Antibody changes against Apoptosis inhibitor 5

The target was Apoptosis inhibitor 5 from Striga asiatica, possibly a single domain of it: MAGSHASEAYLARLHASAFGKAVGSAQMIPKFFKHFPELSEQALDQHISLCEDEELGVLVQAIRGLPLFCKDTPEHLVKIVDILGQLLIAGDIVERDAVHKALTTLLRQDVKSKF

The starting antibody Fv, numbered sequentially along each chain: VH: QVQLVQSGAEVKKPGSSVKVSCKASGGSFRSYTYSWVRQAPGQGLEWMGGIMAVYGTTNYAQKFQGRVTITADESTSTAYMELSSLRSEDTAVYYCARFRPLLGRVHIRVWGKGTTVTVSS VL: QSVLTQPPSVSAAPGQKVTISCSGSSSKVNLDYLSWYQQLPGTAPKLLIYDRGFRASGIPDRFSGSKSGTSATLGITGLQTGDEADYYCGTLDKSVGNSLVFGGGTKLTVL

Computed backbone of the complex, before any changes:
Amino acid sequence: MAGSHASEAYLARLHASAFGKAVGSAQMIPKFFKHFPELSEQALDQHISLCEDEELGVLVQAIRGLPLFCKDTPEHLVKIVDILGQLLIAGDIVERDAVHKALTTLLRQDVKSKF
Amino acid sequence: QVQLVQSGAEVKKPGSSVKVSCKASGGSFRSYTYSWVRQAPGQGLEWMGGIMAVYGTTNYAQKFQGRVTITADESTSTAYMELSSLRSEDTAVYYCARFRPLLGRVHIRVWGKGTTVTVSS
Amino acid sequence: QSVLTQPPSVSAAPGQKVTISCSGSSSKVNLDYLSWYQQLPGTAPKLLIYDRGFRASGIPDRFSGSKSGTSATLGITGLQTGDEADYYCGTLDKSVGNSLVFGGGTKLTVL
């Protein structure tokens, strides 16, 4: 019951529009990702769509959240690195700066997990 | 917000060429794929081709291969589509559209208002 | 002829609901990343639904998308006269690399 209510709230956030509520979604989706493994495919798909957003603030926030998808779920690492690589090549200077920061975060997460 | 501003309507004779422009008014031009989609009167949407602005690489629908040339100019934030050897069946509204390709996904978030091209003798 | 098949028309009264189907072979199209576009009379298409049924910005929740087997479905509830438009599905055509393909379109009439 409590888990069902929390899943419904998270699912509602996944369906929020990219423009109207997108900054909040870009923050919340990766933050709670690990708590709803049954929604992982949908959550990742929606977050990738935020990385394609036309609004730069949404895009930057979404990019910065990408490492959280790998923090406790290493099976997504290859996909997240692939996304970051595509954004690094195609993005402008602001997007590439966000990618660099996300890669740094990802590396720090990997170092901590090995120690 | 972001707009794709297209050049004005054109009336052309069979055998000639038309070049339609599409100027982006927001976002980083290089980050997008620009596609051209046409719609003949009373007909559906027909993809013609597109260009990945960052690489300058093009992809054309087989039907238009050899007649269509799509280009992009980052300095003016403008994409172009040129269709040669025009025929009466090329009479249509020509839309430019763009999307950010990521992991091979395509959903066109921004469309231009269209450019009417009429081919008549 | 499109690799995506849509009914040519559907109709219903205001307040009712309709569904519009879009069928394609999984060997030729990716139904997981299929989008729906609305084209109001005399206007350019606009994105309604993308990927796994996510609504584009500003699209009311009475528009929904789903996928089952070999088809995708656009659902519209609480029909309004302003919903009268042509509706297109679109996705990548796997058989021609990075080619984009659209269904033939469905004309929705609200009577």
């Amino acid at each position: 019951m409590a888990g069902s209510h929390a899943s419904e709230a998270y699912l509602a956030r996944l369906h929020a529009s990219a423009f109207g509520k997108a900054v909040g979604s870009a923050q919340m989706i990766p933050k709670f990702f690990k708590h709803f493994p049954e929604l992982s495919e949908q959550a990742l798909d929606q977050h990738i769509s935020l990385c394609e957003d036309e609004e730069l603030g949404v895009l930057v926030q979404a990019i910065r959240g990408l490492p959280l998808f790998c923090k406790d779920t290493p099976e997504h690492l290859v996909k997240i690195v692939d996304i970051l690589g595509q954004l690094l090549i195609a993005g402008d200077i602001v997007e590439r700066d966000a990618v660099h920061k996300a890669l740094t975060t990802l590396l720090r997460q990997d170092v901590k997990s090995k120690f | 917000q972001v707009q794709l501003v297209q050049s004005g309507a054109e009336v052309k004779k069979p055998g000639s060429s038309v070049k339609v422009s599409c100027k982006a008014s927001g976002g980083s031009f290089r980050s997008y794929t620009y596609s051209w989609v046409r719609q003949a009167p009373g007909q559906g949407l027909e993809w013609m081709g597109g260009i990945m602005a960052v690489y300058g690489t093009t992809n054309y629908a087989q039907k238009f291969q050899g007649r269509v040339t799509i280009t992009a100019d980052e300095s003016t934030s403008t994409a172009y589509m040129e269709l040669s050897s025009l025929r009466s069946e090329d009479t249509a509204v020509y839309y430019c559209a763009r999307f950010r390709p990521l992991l091979g996904r395509v959903h066109i978030r921004v469309w231009g208002k269209g450019t009417t091209v009429t081919v008549s003798s | 002829q499109s690799v995506l098949t849509q009914p040519p028309s559907v109709s219903a009264a205001p307040g009712q609901k309709v569904t519009i189907s879009c069928s394609g072979s999984s060997s030729k199209v990716n139904l997981d990343y299929l989008s729906w576009y609305q084209q109001l009379p005399g206007t350019a298409p606009k994105l309604l639904i993308y990927d796994r049924g996510f609504r584009a910005s500003g699209i009311p929740d009475r528009f929904s998308g789903s996928k089952s087997g070999t088809s995708a479905t656009l659902g519209i509830t609480g029909l309004q006269t302003g919903d009268e438009a042509d509706y297109y599905c679109g996705t990548l055509d796997k058989s021609v690399g990075n080619s984009l393909v659209f269904g033939g379109g469905t004309k929705l009439t609200v009577l």

All structures and changes in binding were computed rather than measured.

The first mutant combined heavy-chain H to N at position 107 with light-chain S to T at position 99, and the predicted consequence was preserved binding. N107 made the same hydrogen bond to target E52 as the histidine had, while position 99 had no stable contact with either side chain. Light-chain Y50 lost its hydrogen bond to target Q46 at no evident cost. The starting design remained the running best.

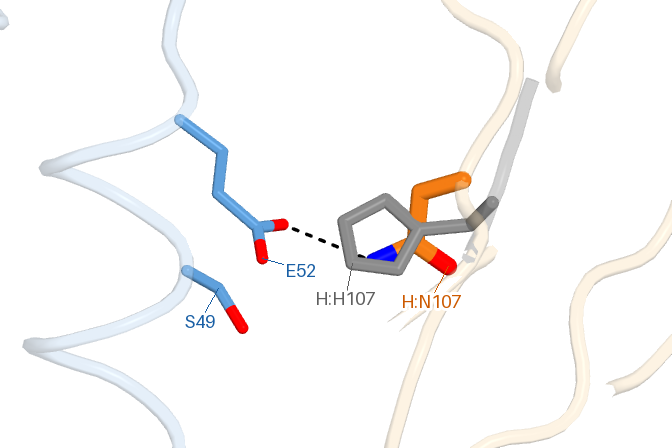
Heavy-chain H to N at position 107 beside target S49 and E52, with the old side chain gray, the new one orange and target residues blue. The close-ups each come from a single predicted structure, whose polar contacts are dashed; the text follows the consensus of the predictions, so the two can differ.

With heavy-chain H to P at position 107 and light-chain F to W at position 54, modelled affinity again stayed level with the running best. Proline cannot donate a hydrogen bond and only grazed target E52, but heavy-chain R105 and R109 picked up contacts there, perhaps compensating. W54 kept the phenylalanine's packing against target L14, H15 and Q46 and added hydrogen bonds to D45 and Q46. Neither change was kept.

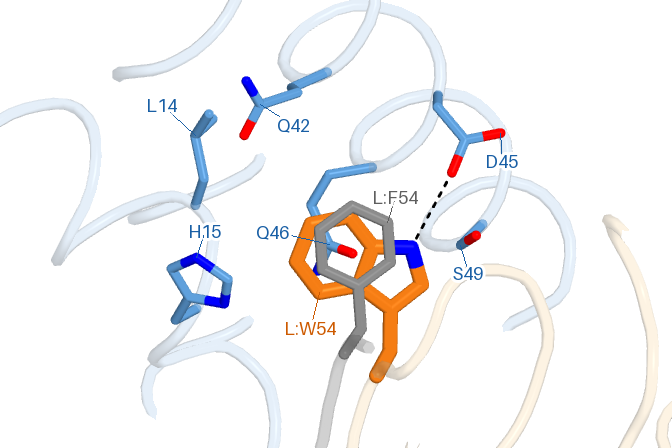
Light-chain F to W at position 54, with target L14, H15, D45 and Q46.

Heavy-chain R to K at position 100, together with light-chain S to R at position 57, was predicted to benefit binding. K100, in CDR-H3, retained the salt bridge to target E95 and the packing on E52. The clearer difference lay in CDR-L2, where S57 had only brushed the target and the longer, positive R57 reached D53 in an acidic loop. That new salt bridge was a plausible source of the gain, although the changes were not separated. This mutant became the running best.

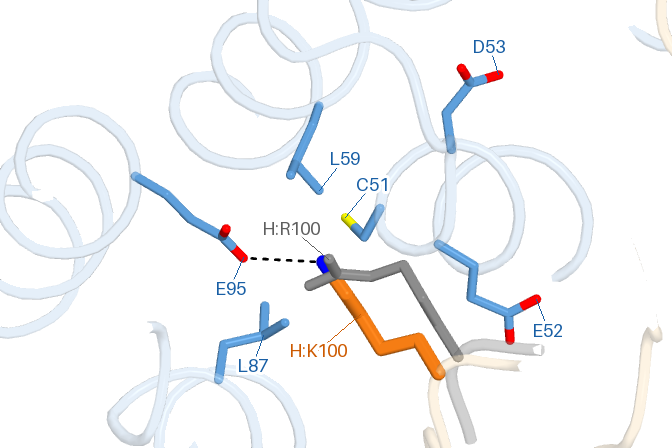
Heavy-chain R to K at position 100, with target E52, L59 and E95.

After light-chain R to K at position 52 and F to L at position 54, computed affinity fell. R52 had formed a salt bridge with target D45, whereas K52 paired with E41. The smaller L54 still touched target D45 and Q46 but no longer reached L14 and H15. Heavy-chain R105 and light-chain Y33 also lost contacts with D45, suggesting that the hold on this helix had loosened. Both changes were dropped.

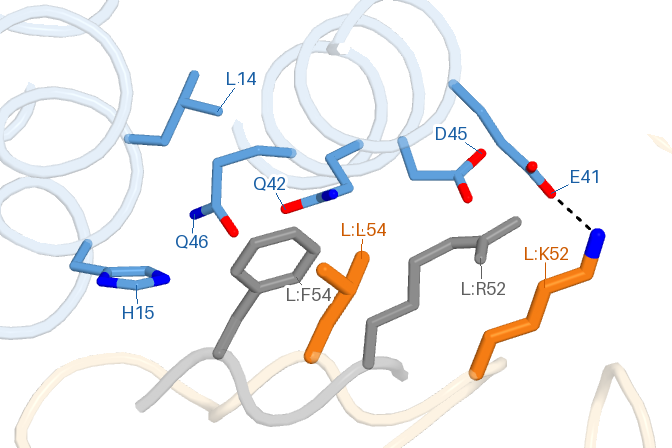
Light-chain R to K at position 52 and F to L at position 54, with target L14, H15, E41 and D45.

The next mutant carried heavy-chain H to N at position 107, light-chain Y to F at position 33 and light-chain F to V at position 54, and the expected consequence was weaker binding. N107 still bonded to target E52. F33, lacking the hydroxyl, lost the hydrogen bond to target D45, and V54 packed only against Q46. Since N107 had been tolerated earlier, the light-chain losses seemed the likelier cause, and the mutant was set aside.

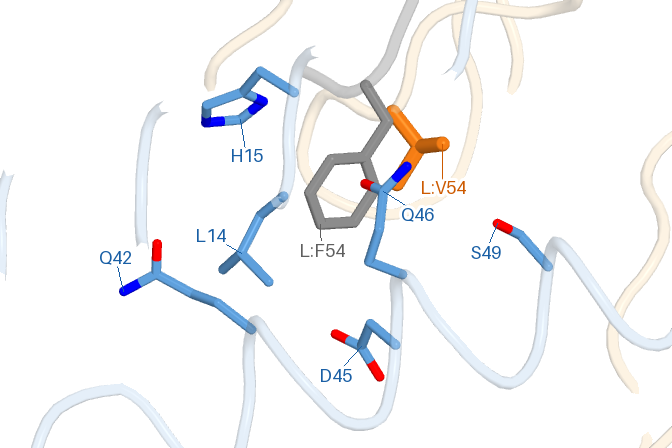
Light-chain F to V at position 54, with target L14, H15, D45 and Q46.

Heavy-chain S to G at position 28 and R to S at position 105 gave a predicted decline from the running best. G28 exchanged packing on target G91 for a backbone hydrogen bond to D92. R105 had bridged to target D45 and lain against I48, whereas the short serine offered just a hydrogen bond to E52. Light-chain Y33 also let go of D45, so reduced contact there may have contributed. Neither change was retained.

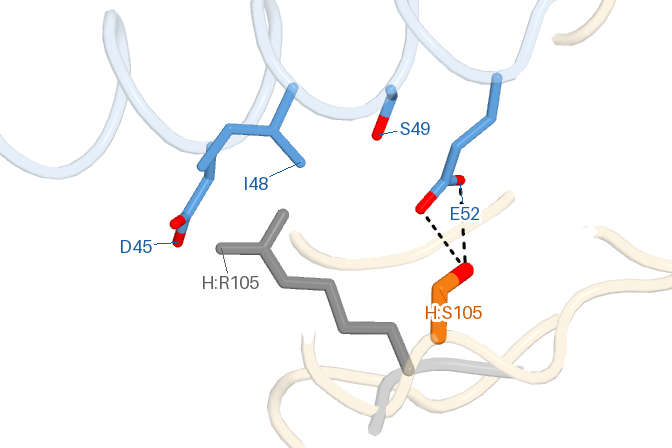
Heavy-chain R to S at position 105, with target D45, I48 and E52.

Heavy-chain S to T at position 31, paired with light-chain R to A at position 57, was harmful to modelled binding. T31 packed against target A90 and G91, which the serine had scarcely reached. However, A57 could not form the salt bridge to target D53, and heavy-chain R109 lost its own to E52. The missing charge pairs probably outweighed the extra packing, and the running best stood.

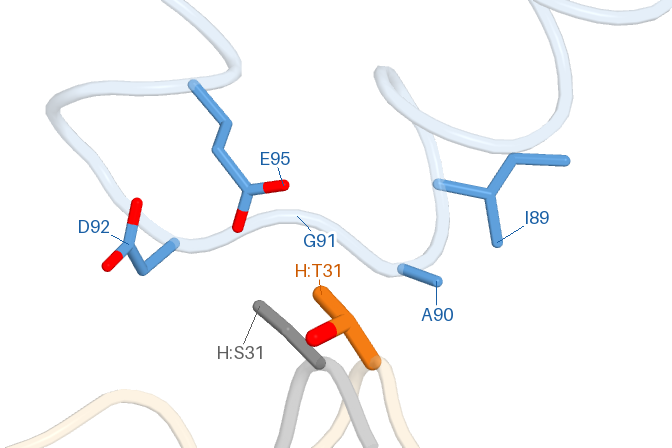
Heavy-chain S to T at position 31, with target I89, A90 and G91.

After heavy-chain S to R at position 28 and light-chain Y to N at position 50, predicted affinity improved. S28, in CDR-H1, had simply rested on target G91. The arginine reached E54, making a salt bridge and a hydrogen bond to its backbone, and packed on D92. In the light-chain framework, N50 replaced the tyrosine's hydrogen bond to target Q46 with one to S49. Another positive charge at the acidic loop was an appealing explanation, though either change could have helped. Both were carried into the new running best.

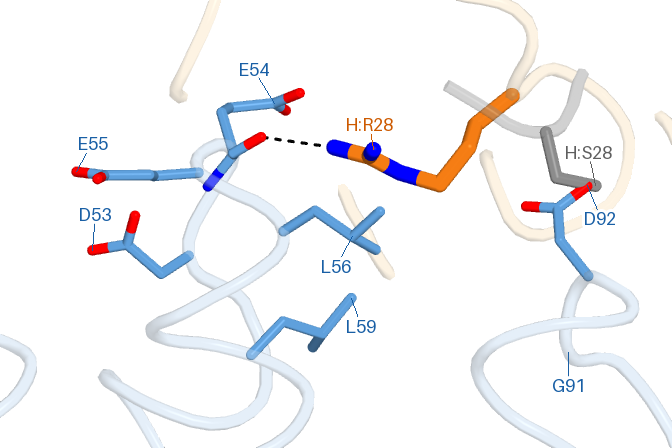
Heavy-chain S to R at position 28, with target E54, G91 and D92.

The computed consequence of heavy-chain L to N at position 102 and light-chain F to Y at position 54 was much weaker binding. L102, in CDR-H3, had packed against target E52, I83, Q86 and L87, while asparagine made only hydrogen bonds with Q86. Y54 gained a bond to the backbone of target Q42 but lost packing on L14 and D45. Putting a polar amide at the largely hydrophobic site around I83 and L87 was probably the greater penalty. The mutant was discarded.

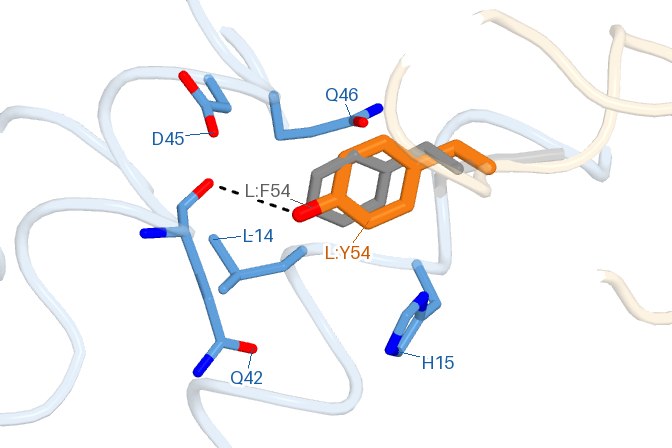
Light-chain F to Y at position 54, with target L14, H15, Q42 and D45.

Heavy-chain R to S at position 105 with light-chain F to N at position 54 produced no real departure from the running best in predicted affinity. S105 gave up the arginine's contacts with target I48, S49 and E52, but light-chain R52 moved from D45 to take over all three. N54 traded the ring's broad packing for hydrogen bonds to target Q46 and S49. Apparently neither R105 nor an aromatic at 54 was essential when other contacts could substitute. The running best was unchanged.

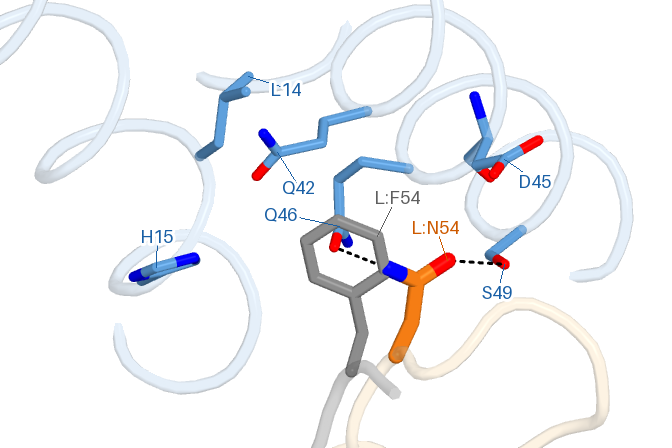
Light-chain F to N at position 54, with target L14, H15, Q46 and S49.

Heavy-chain K to R at position 100 and light-chain R to S at position 57, both returns to the starting residues, were predicted to harm binding. R100 contacted target E52 and E95 just as the lysine had. S57 lost the salt bridges that R57 by then made to target D53 and E55, and heavy-chain R109 again lost its bridge to E52. This strengthened the case for R57, and the reversions were not kept.

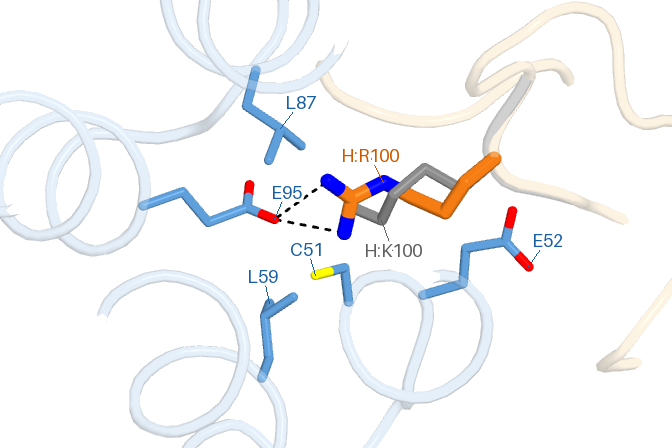
Heavy-chain K to R at position 100, with target E52 and E95.

After heavy-chain R to K at position 30 and R to I at position 98, modelled affinity dropped sharply. R30 had bonded to the backbone of target G91 and packed on D92, despite lying near the like-charged R96, whereas K30 only skimmed A90. I98 lost the salt bridge to target E54 and found nothing in its place. Either loss could have mattered, and both arginines stayed.

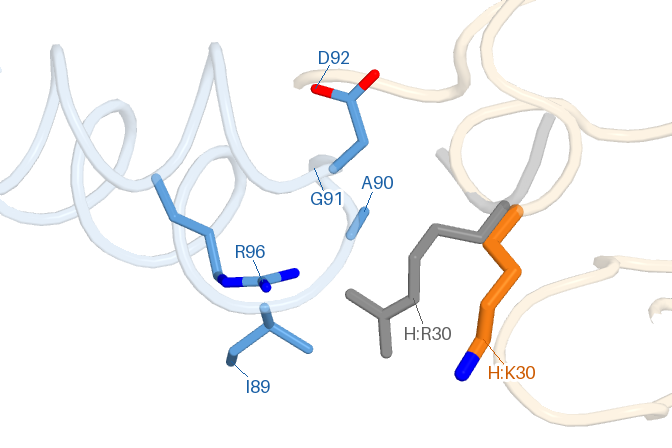
Heavy-chain R to K at position 30, with target A90, G91, D92 and R96.

Three heavy-chain changes, Y to T at position 32, L to I at position 102 and H to K at position 107, were together expected to weaken binding. T32 lost the tyrosine's hydrogen bond and packing with target E54. The differently branched I102 kept target I83 but shifted from Q86 and L87 toward I48 and C51. K107 gained a salt bridge to target E52 while heavy-chain R105 lost one, so the added charge may merely have displaced another. None was adopted.

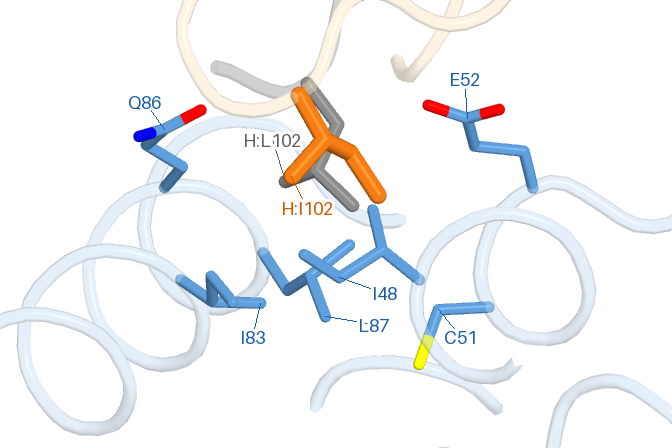
Heavy-chain L to I at position 102, with target I48, C51, I83, Q86 and L87.

Heavy-chain V to I at position 110, with light-chain R to V at position 52 and R to G at position 57, gave a large predicted decline from the running best. I110 packed on target E54 as the valine had. V52 lost contact with target D45, and G57 lost the bridges to D53 and E55. Stripping both positive charges from CDR-L2 most likely explained the fall, and the mutant was dropped.

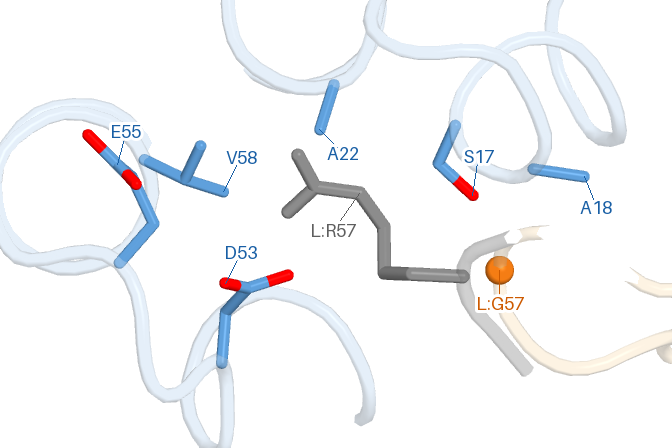
Light-chain R to G at position 57, with target A18, D53 and E55.

Heavy-chain H to N at position 107, light-chain D to S at position 32 and light-chain K to R at position 94 together benefited computed binding. The contacts did not explain this. N107 now only grazed target E52, and neither light-chain position touched the target consistently, before or after. Removing a negative charge might have helped at a distance against this acidic surface, but that was conjecture. The mutant became the running best.

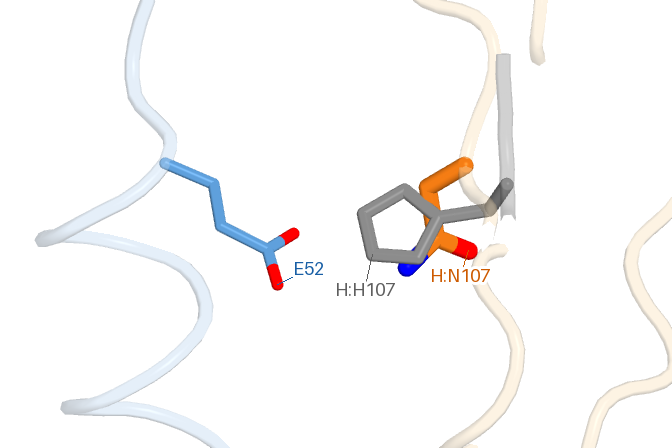
Heavy-chain H to N at position 107, with target E52.

That mutant was the best overall, predicted to bind far better than the start, with a confidently modelled interface. It carried heavy-chain R28, K100 and N107, and light-chain S32, N50, R57 and R94.

Its sequence: VH: QVQLVQSGAEVKKPGSSVKVSCKASGGRFRSYTYSWVRQAPGQGLEWMGGIMAVYGTTNYAQKFQGRVTITADESTSTAYMELSSLRSEDTAVYYCARFKPLLGRVNIRVWGKGTTVTVSS VL: QSVLTQPPSVSAAPGQKVTISCSGSSSKVNLSYLSWYQQLPGTAPKLLINDRGFRARGIPDRFSGSKSGTSATLGITGLQTGDEADYYCGTLDRSVGNSLVFGGGTKLTVL

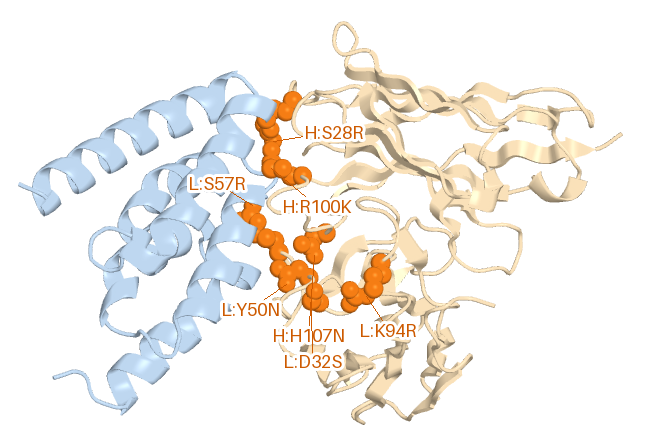
The whole final complex, with the target pale blue, the antibody pale orange and side chains that differ from the start as orange spheres.

Taken together, the predictions favored long, positive side chains facing the target's acidic residues: light-chain R57 at D53 and E55, light-chain R52 at D45, heavy-chain R28 and R98 around E54, heavy-chain R109 at E52 and heavy-chain K100 at E95. They also favored leucine at heavy-chain 102 against target I83 and L87, and keeping heavy-chain R30 and Y32 against target G91 and E54, respectively. Light-chain 54 appeared to accept F, W or a hydrogen-bonding N, and heavy-chain 107 was fairly permissive. The predictions argued against removing the arginines that paired with the acidic loop, making heavy-chain 102 polar, or putting a smaller aliphatic residue at light-chain 54. Because every mutant combined changes, each of these preferences remained an inference.